Researcher: The target is integration host factor subunit beta.

Target sequence: MTKSELIERLATQQSHIPAKTVEDAVKEMLEHMASTLAQGERIEIRGFGSFSLHYRAPRTGRNPKTGDKVELEGKYVPHFKPGKELRDRANIYG

Starting minibinder: DEEEFEKYEMLKEALEQMIAYLEMEEKRAEKMKDPVGREAYKKMLRNGKEIAEFLLEMLKEMMEEQ

In silico complex, binder last:
Amino acid sequence: MTKSELIERLATQQSHIPAKTVEDAVKEMLEHMASTLAQGERIEIRGFGSFSLHYRAPRTGRNPKTGDKVELEGKYVPHFKPGKELRDRANIYG
Amino acid sequence: DEEEFEKYEMLKEALEQMIAYLEMEEKRAEKMKDPVGREAYKKMLRNGKEIAEFLLEMLKEMMEEQ
């Protein structure tokens, strides 16, 4: 499904809202999400899970192809954690 | 500029991780024994992936506008 198709579907379900207004709202949401994550804060998505940053400490590793030492800078990496509702459905065995 | 690109790149990677997780979970869901629960879970995973892919495409457009 393309971006345009999904936006039109959302606008049709909310027939009083123009497609351009839906697009602008989604862009503002993404800007807020990006800013929130960059500040080190968690993003919660009800029913699915959360996004957060995990710090990966600086370390020295080796290139497995060449054996050369590689200095790995410390950095924050994104991490998705599935929520309880998703995990509960995944653990239907019982 | 560089700071703006970094924050969008972080969110892009997060969305890509979510998509990869949902794809893996859909494959694992095929092994569930309850057919009603299996199909409901698969539908939820597919719906989540569709939304995440949509958000990723919108984000890429925003990154190009920078």

Modeller: Every structure and effect here is predicted, and none is measured.

Researcher: What happens on changing the binder's glutamine 17 to phenylalanine and phenylalanine 54 to leucine?

Modeller: The pair is predicted to impair binding. In the starting design, our baseline, Gln17 hydrogen-bonds to the backbone of target Pro78, and Phe54 rests against target Lys3, Leu6, Ile7 and Val26. The mutant cannot be placed reliably, but losing the hydrogen bond or shrinking the side chain at 54 could be responsible.

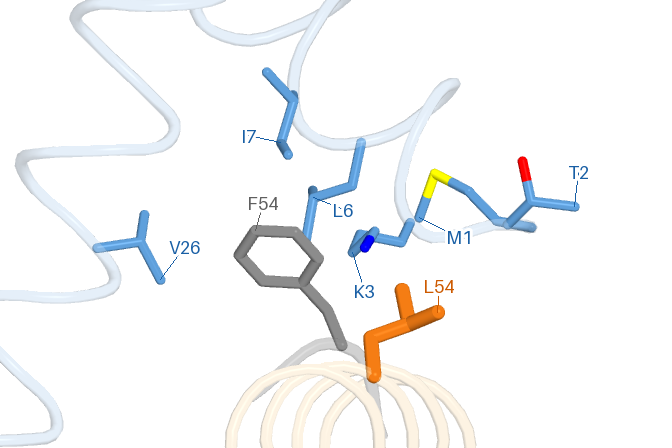
Binder phenylalanine 54 to leucine, old side chain gray and new orange, with target residues including Lys3, Leu6, Ile7 and Val26 in blue. The close-ups each come from a single predicted structure, whose polar contacts are dashed; only those that persist from model to model count as bonds in the text.

Researcher: And leucine 15 to phenylalanine, in the first helix?

Modeller: Predicted binding is about the same, so the baseline stays. Leu15 only grazes target Phe51, while the new ring meets target Leu30 and Phe51. The extra contact brings no evident benefit.

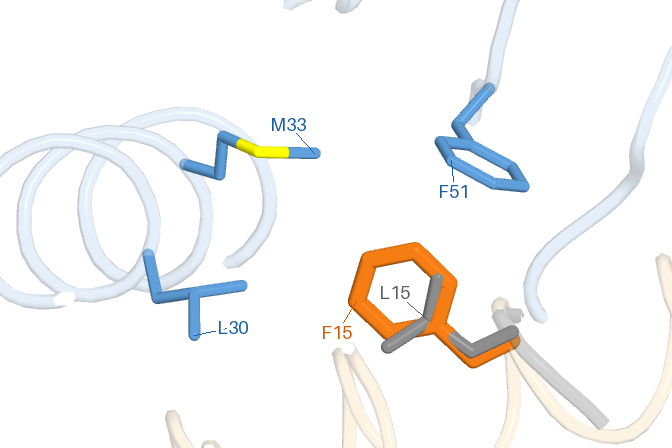
Leucine 15 to phenylalanine, beside target Leu30, Met33 and Phe51.

Researcher: What about its neighbour, alanine 14 to tryptophan?

Modeller: That is strongly disfavored by the calculation. Ala14 fits its methyl group against target Phe51 and Pro78. No dependable arrangement emerges with tryptophan, probably because there is too little room.

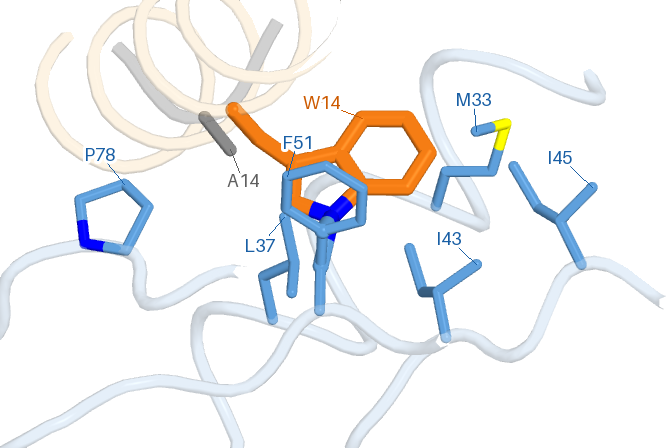
Alanine 14 to tryptophan, among target residues including Leu37, Phe51 and Pro78.

Researcher: Leucine 15 to proline, with glutamate 61 to asparagine?

Modeller: Predicted binding is far weaker. Leu15 contributes little contact, whereas Glu61, in the second helix, forms a salt bridge with target Lys3. The mutant's placement is uncertain. Proline may disrupt the first helix, and asparagine lacks the charge for that bridge, but their effects cannot be separated.

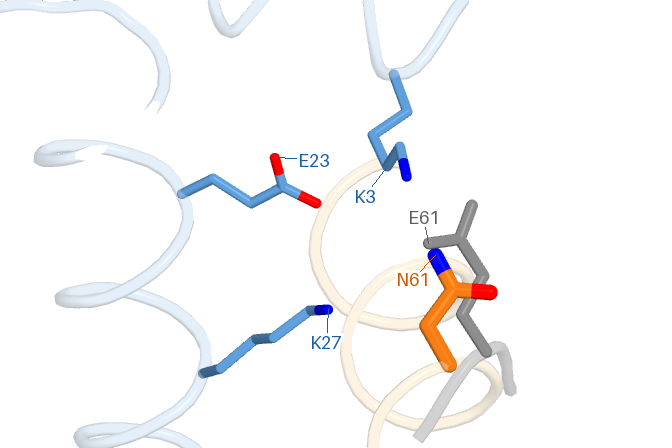
Glutamate 61 to asparagine, overlaid on the earlier design's pose, near target Lys3, Glu23 and Lys27.

Researcher: How about tyrosine 21 to leucine and glutamate 65 to aspartate?

Modeller: This mutant comes out behind in the prediction, with no clear binding geometry. Tyr21 lies against target Phe80 and Pro82, and Glu65 pairs with target Lys27. Both replacements are shorter and may struggle to reach those partners.

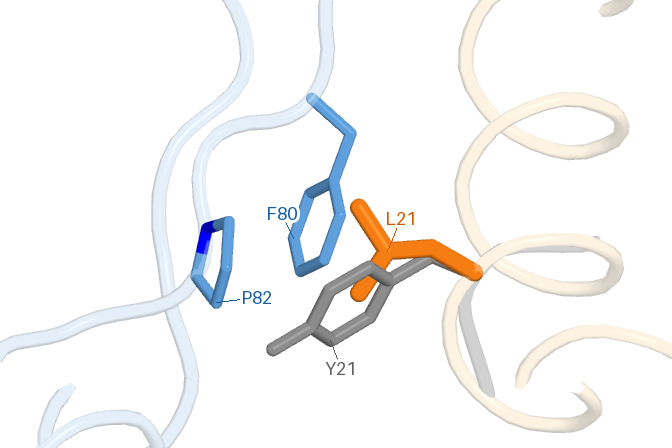
Tyrosine 21 to leucine, beside target Phe80 and Pro82.

Researcher: Leucine 22 to alanine?

Modeller: The prediction hardly moves. Neither side chain touches the target consistently, which may explain the tolerance, although binder Glu50 loses contact with target Met1.

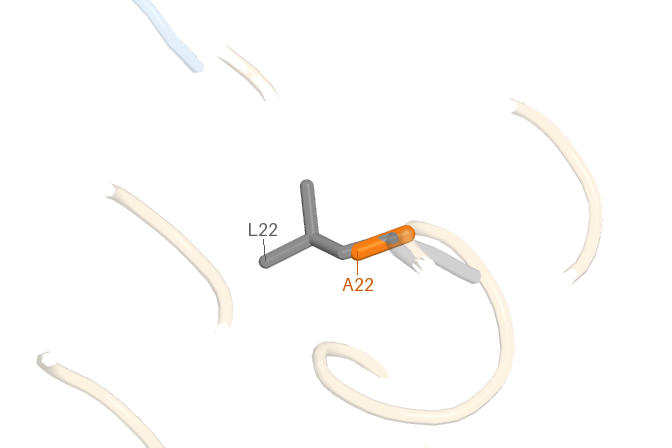
Leucine 22 to alanine, with no target residue near enough to show.

Researcher: What does leucine 11 to methionine do?

Modeller: It comes out level in the prediction. Both side chains touch target Met33 and Ala34, and methionine trades target Leu30 for Phe51. This hydrophobic patch seems to accept either.

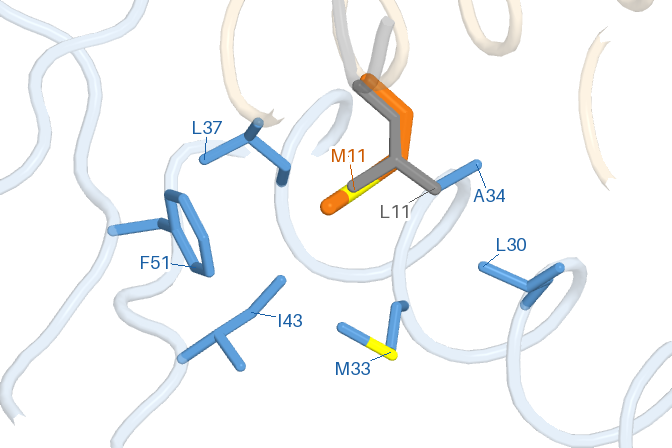
Leucine 11 to methionine, among target residues including Leu30, Met33, Ala34 and Phe51.

Researcher: And tyrosine 41 to glutamate, in the second helix?

Modeller: Predicted binding is essentially unchanged. Contact with target Ala90 gives way to a salt bridge with target Arg89, while binder Met44 and Glu50 lose touch with target Leu86 and Met1, respectively. Gains and losses may cancel.

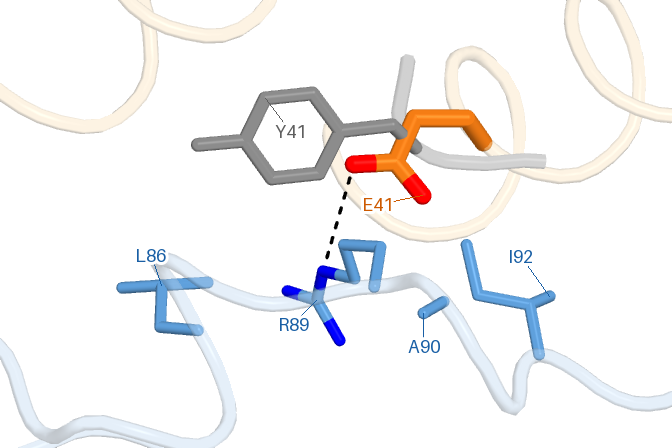
Tyrosine 41 to glutamate, near target Leu86, Arg89, Ala90 and Ile92.

Researcher: Alanine 14 to threonine, together with methionine 44 to isoleucine?

Modeller: Together they are expected to hurt. Ala14 sits against target Phe51 and Pro78, and Met44 against target Leu86 and Arg89. Both replacements branch near the backbone, which could crowd the interface or strain the helices, though there is no trustworthy model of the complex to confirm it.

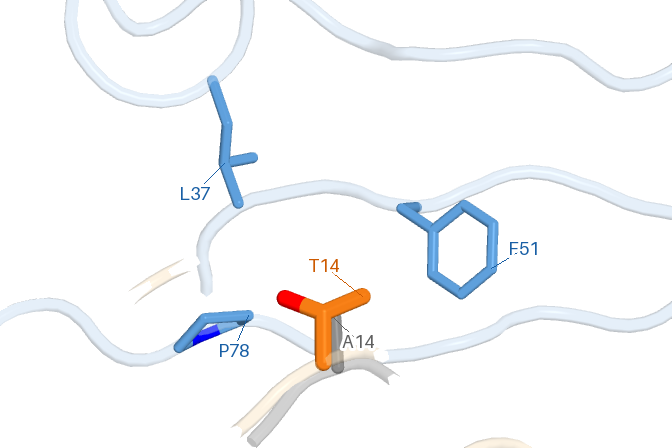
Alanine 14 to threonine, beside target Leu37, Phe51 and Pro78.

Researcher: Methionine 62 to glutamine?

Modeller: The calculation disfavors it. Met62, late in the second helix, lies along target Lys27, Leu30 and Glu31. The new contacts are unresolved, but glutamine is similar in length and more polar, suggesting that hydrophobic contact matters here.

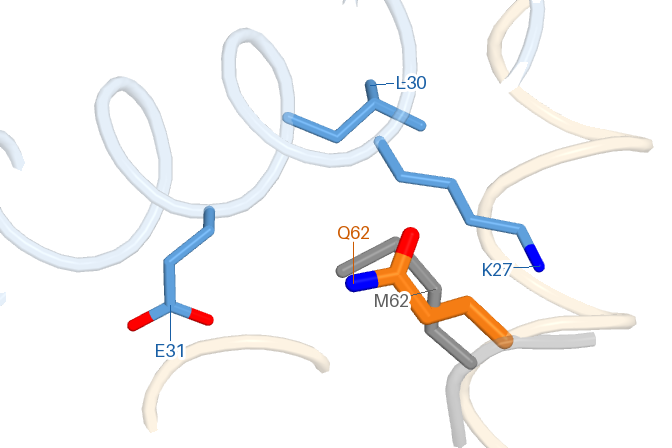
Methionine 62 to glutamine, beside target Lys27, Leu30 and Glu31.

Researcher: What about glutamate 4 to isoleucine?

Modeller: It makes little predicted difference. Glu4 sits near the like-charged target Glu31. Isoleucine removes that possible repulsion but finds no lasting contact, and binder Glu61 stops packing against target Lys3.

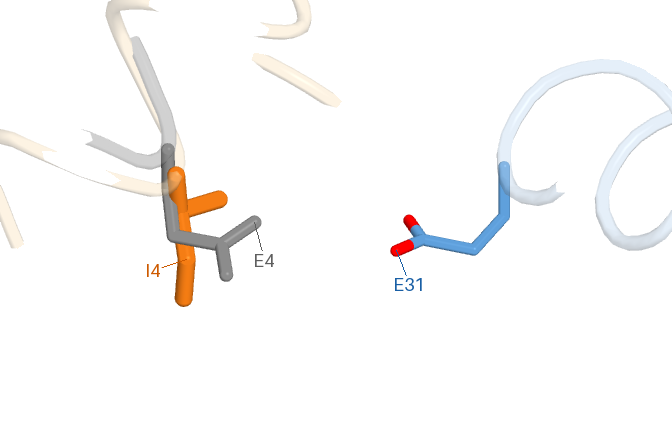
Glutamate 4 to isoleucine, near target Glu31.

Researcher: And the binder's lysine 31 to leucine, with methionine 62 to tryptophan?

Modeller: Predicted binding is weaker, so the starting design remains the baseline. Binder Lys31 has no regular target partner, whereas Met62 covers target Lys27, Leu30 and Glu31. Tryptophan may be too bulky there, but the mutant has no reliable placement and either mutation could contribute.

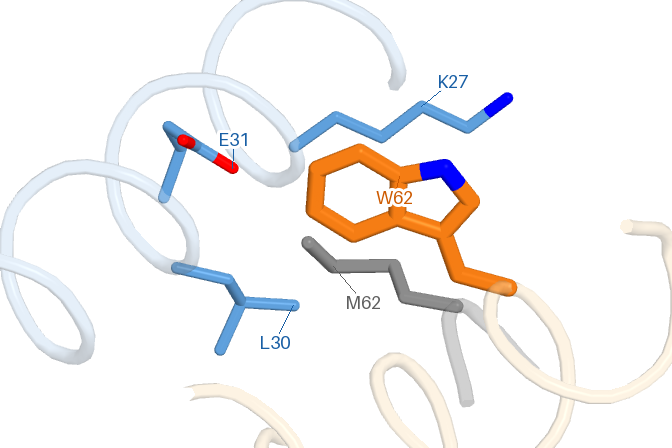
Methionine 62 to tryptophan, beside target Lys27, Leu30 and Glu31.

Researcher: Methionine 44 to tyrosine?

Modeller: This is predicted to improve binding greatly, and it becomes the baseline. Tyr44 keeps methionine's contacts with target Leu86 and Arg89, reaches target Phe48 and hydrogen-bonds to the backbone of target Gly47. A ring with a polar tip apparently suits this mix of hydrophobic side chains and accessible backbone. Elsewhere, binder Leu11 and Leu15 settle against target Phe51, and binder Gln17 against target His79.

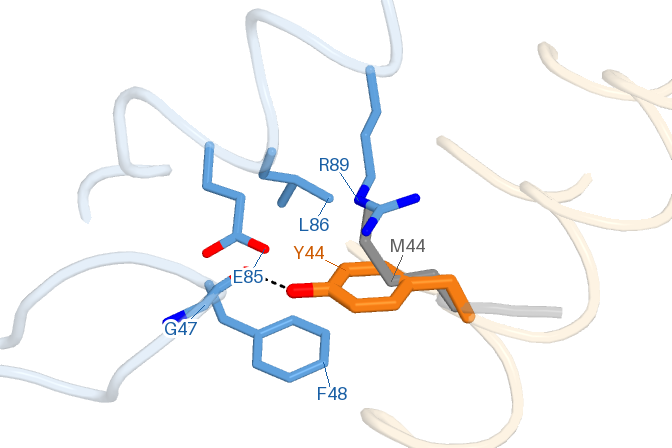
Methionine 44 to tyrosine, among target Gly47, Phe48, Glu85, Leu86 and Arg89.

Researcher: From there, tyrosine 21 to arginine and glutamate 57 to tryptophan?

Modeller: That mutant comes out far behind in the prediction. Arg21 retains target Phe80 and Pro82 but misses target Leu86, which Tyr21 now reaches. Trp57 leans on target Lys3, which Glu57 only brushes. Although binder Ala14 gains contact with target Pro78, the recent gains at target Phe51 and His79 disappear, so the first helix may sit less well.

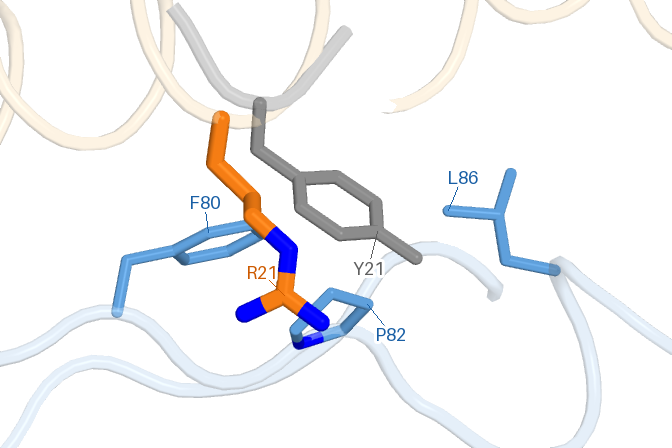
Tyrosine 21 to arginine, beside target Phe80, Pro82 and Leu86.

Researcher: How about tyrosine 8 to lysine and tyrosine 41 to arginine?

Modeller: The pair is favored by the calculation, and both join Tyr44 in the baseline. Tyr8 touches target Glu31 and Ala34 and hydrogen-bonds to that glutamate; Lys8 forms a salt bridge with it instead. Tyr41 rests on target Leu86, Arg89, Ala90 and Tyr93, whereas Arg41 hydrogen-bonds to the backbone of target Leu86 and Asp88, despite the like charge of nearby Arg89.

Binder Lys7 also gives up its bonds to target Glu31 and Ser35 and meets target Ala38, while binder Leu11 and Leu22 reach target Leu37 and Leu86, respectively. The new interactions plausibly outweigh the losses, but neither mutation can be credited alone.

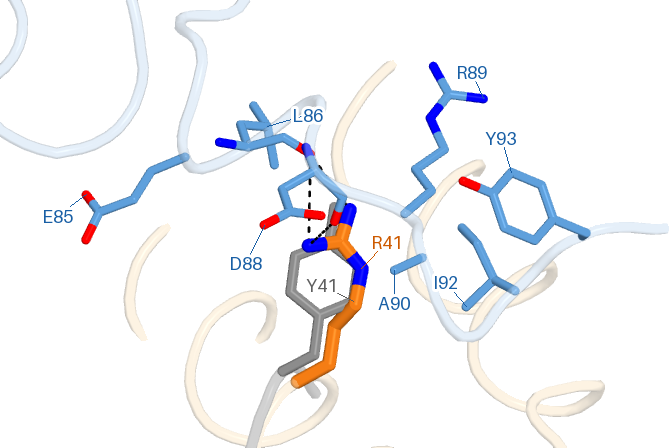
Tyrosine 41 to arginine, among target residues including Leu86, Asp88 and Arg89.

Researcher: Lysine 7 to leucine, with glutamate 50 to isoleucine?

Modeller: They are expected to hurt badly. In the baseline, Lys7 touches target Ala34 and Ala38, and Glu50 touches target Met1. The mutant yields no convincing complex, and those contacts do not explain so large a loss.

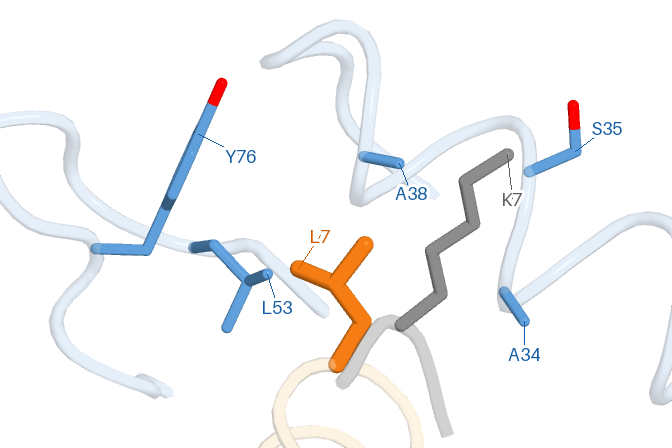
Lysine 7 to leucine, near target residues including Ala34, Ser35 and Ala38.

Researcher: And glutamate 25 to lysine, with methionine 32 to tyrosine?

Modeller: They are predicted to impair binding. Glu25 forms a salt bridge with target Arg89, whereas Lys25 rests on target Ala90. In the binder's loop, Met32 touches target Asn91 and Ile92, but Tyr32 keeps only the latter. Binder Arg41 and Tyr44 gain contacts with target Arg89, while binder Leu11 and Leu22 lose target Leu37 and Phe48, respectively. The lost bridge and packing may both matter.

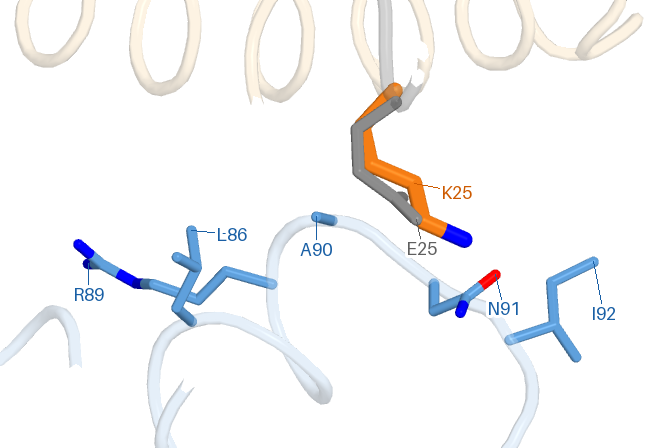
Glutamate 25 to lysine, near target residues including Arg89 and Ala90.

Researcher: Which design is best overall?

Modeller: The one combining tyrosine 8 to lysine, tyrosine 41 to arginine and methionine 44 to tyrosine. Its predicted binding is far stronger than the starting design's, and its interface is modelled with confidence.

Final sequence: DEEEFEKKEMLKEALEQMIAYLEMEEKRAEKMKDPVGREARKKYLRNGKEIAEFLLEMLKEMMEEQ

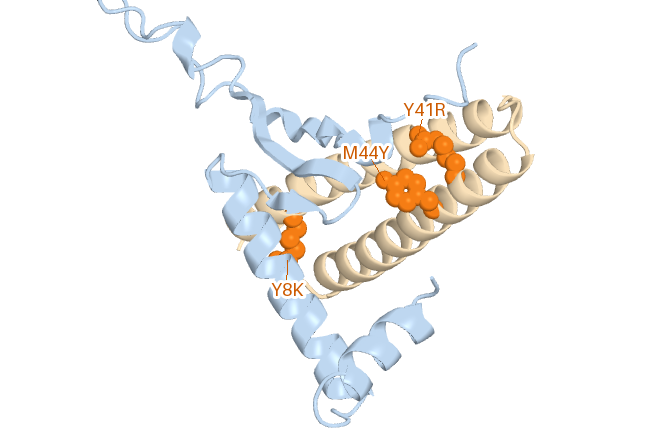
The final complex, with the target pale blue, the binder pale orange and the side chains that differ from the start as orange spheres.

Researcher: What does this target want from a binder?

Modeller: The predictions favor a hydrophobic face supported by hydrogen bonds to the target's backbone. The clearest preference is tyrosine at binder position 44, beside target Gly47, Phe48 and Leu86. On the first helix, Leu11, Ala14, Met18 and Tyr21 cover the surface around target Phe51 and Phe80, with methionine tolerated at 11. On the second, Phe54, Leu55, Met58 and Met62 cover the region around target Val26 and Leu30.

Among the binder's polar residues, Lys8 and Arg41 are favored as a pair. Gln17 bonds to the target's backbone, and Glu25 and Glu65 pair with target Arg89 and Lys27, though no mutant isolates their value.

The predictions argue against a bulky residue at 14 and glutamine at 62. Less directly, the double mutants caution against proline within the first helix, replacing Tyr21 or Phe54, reversing the charge at 25, and making both 7 and 50 hydrophobic.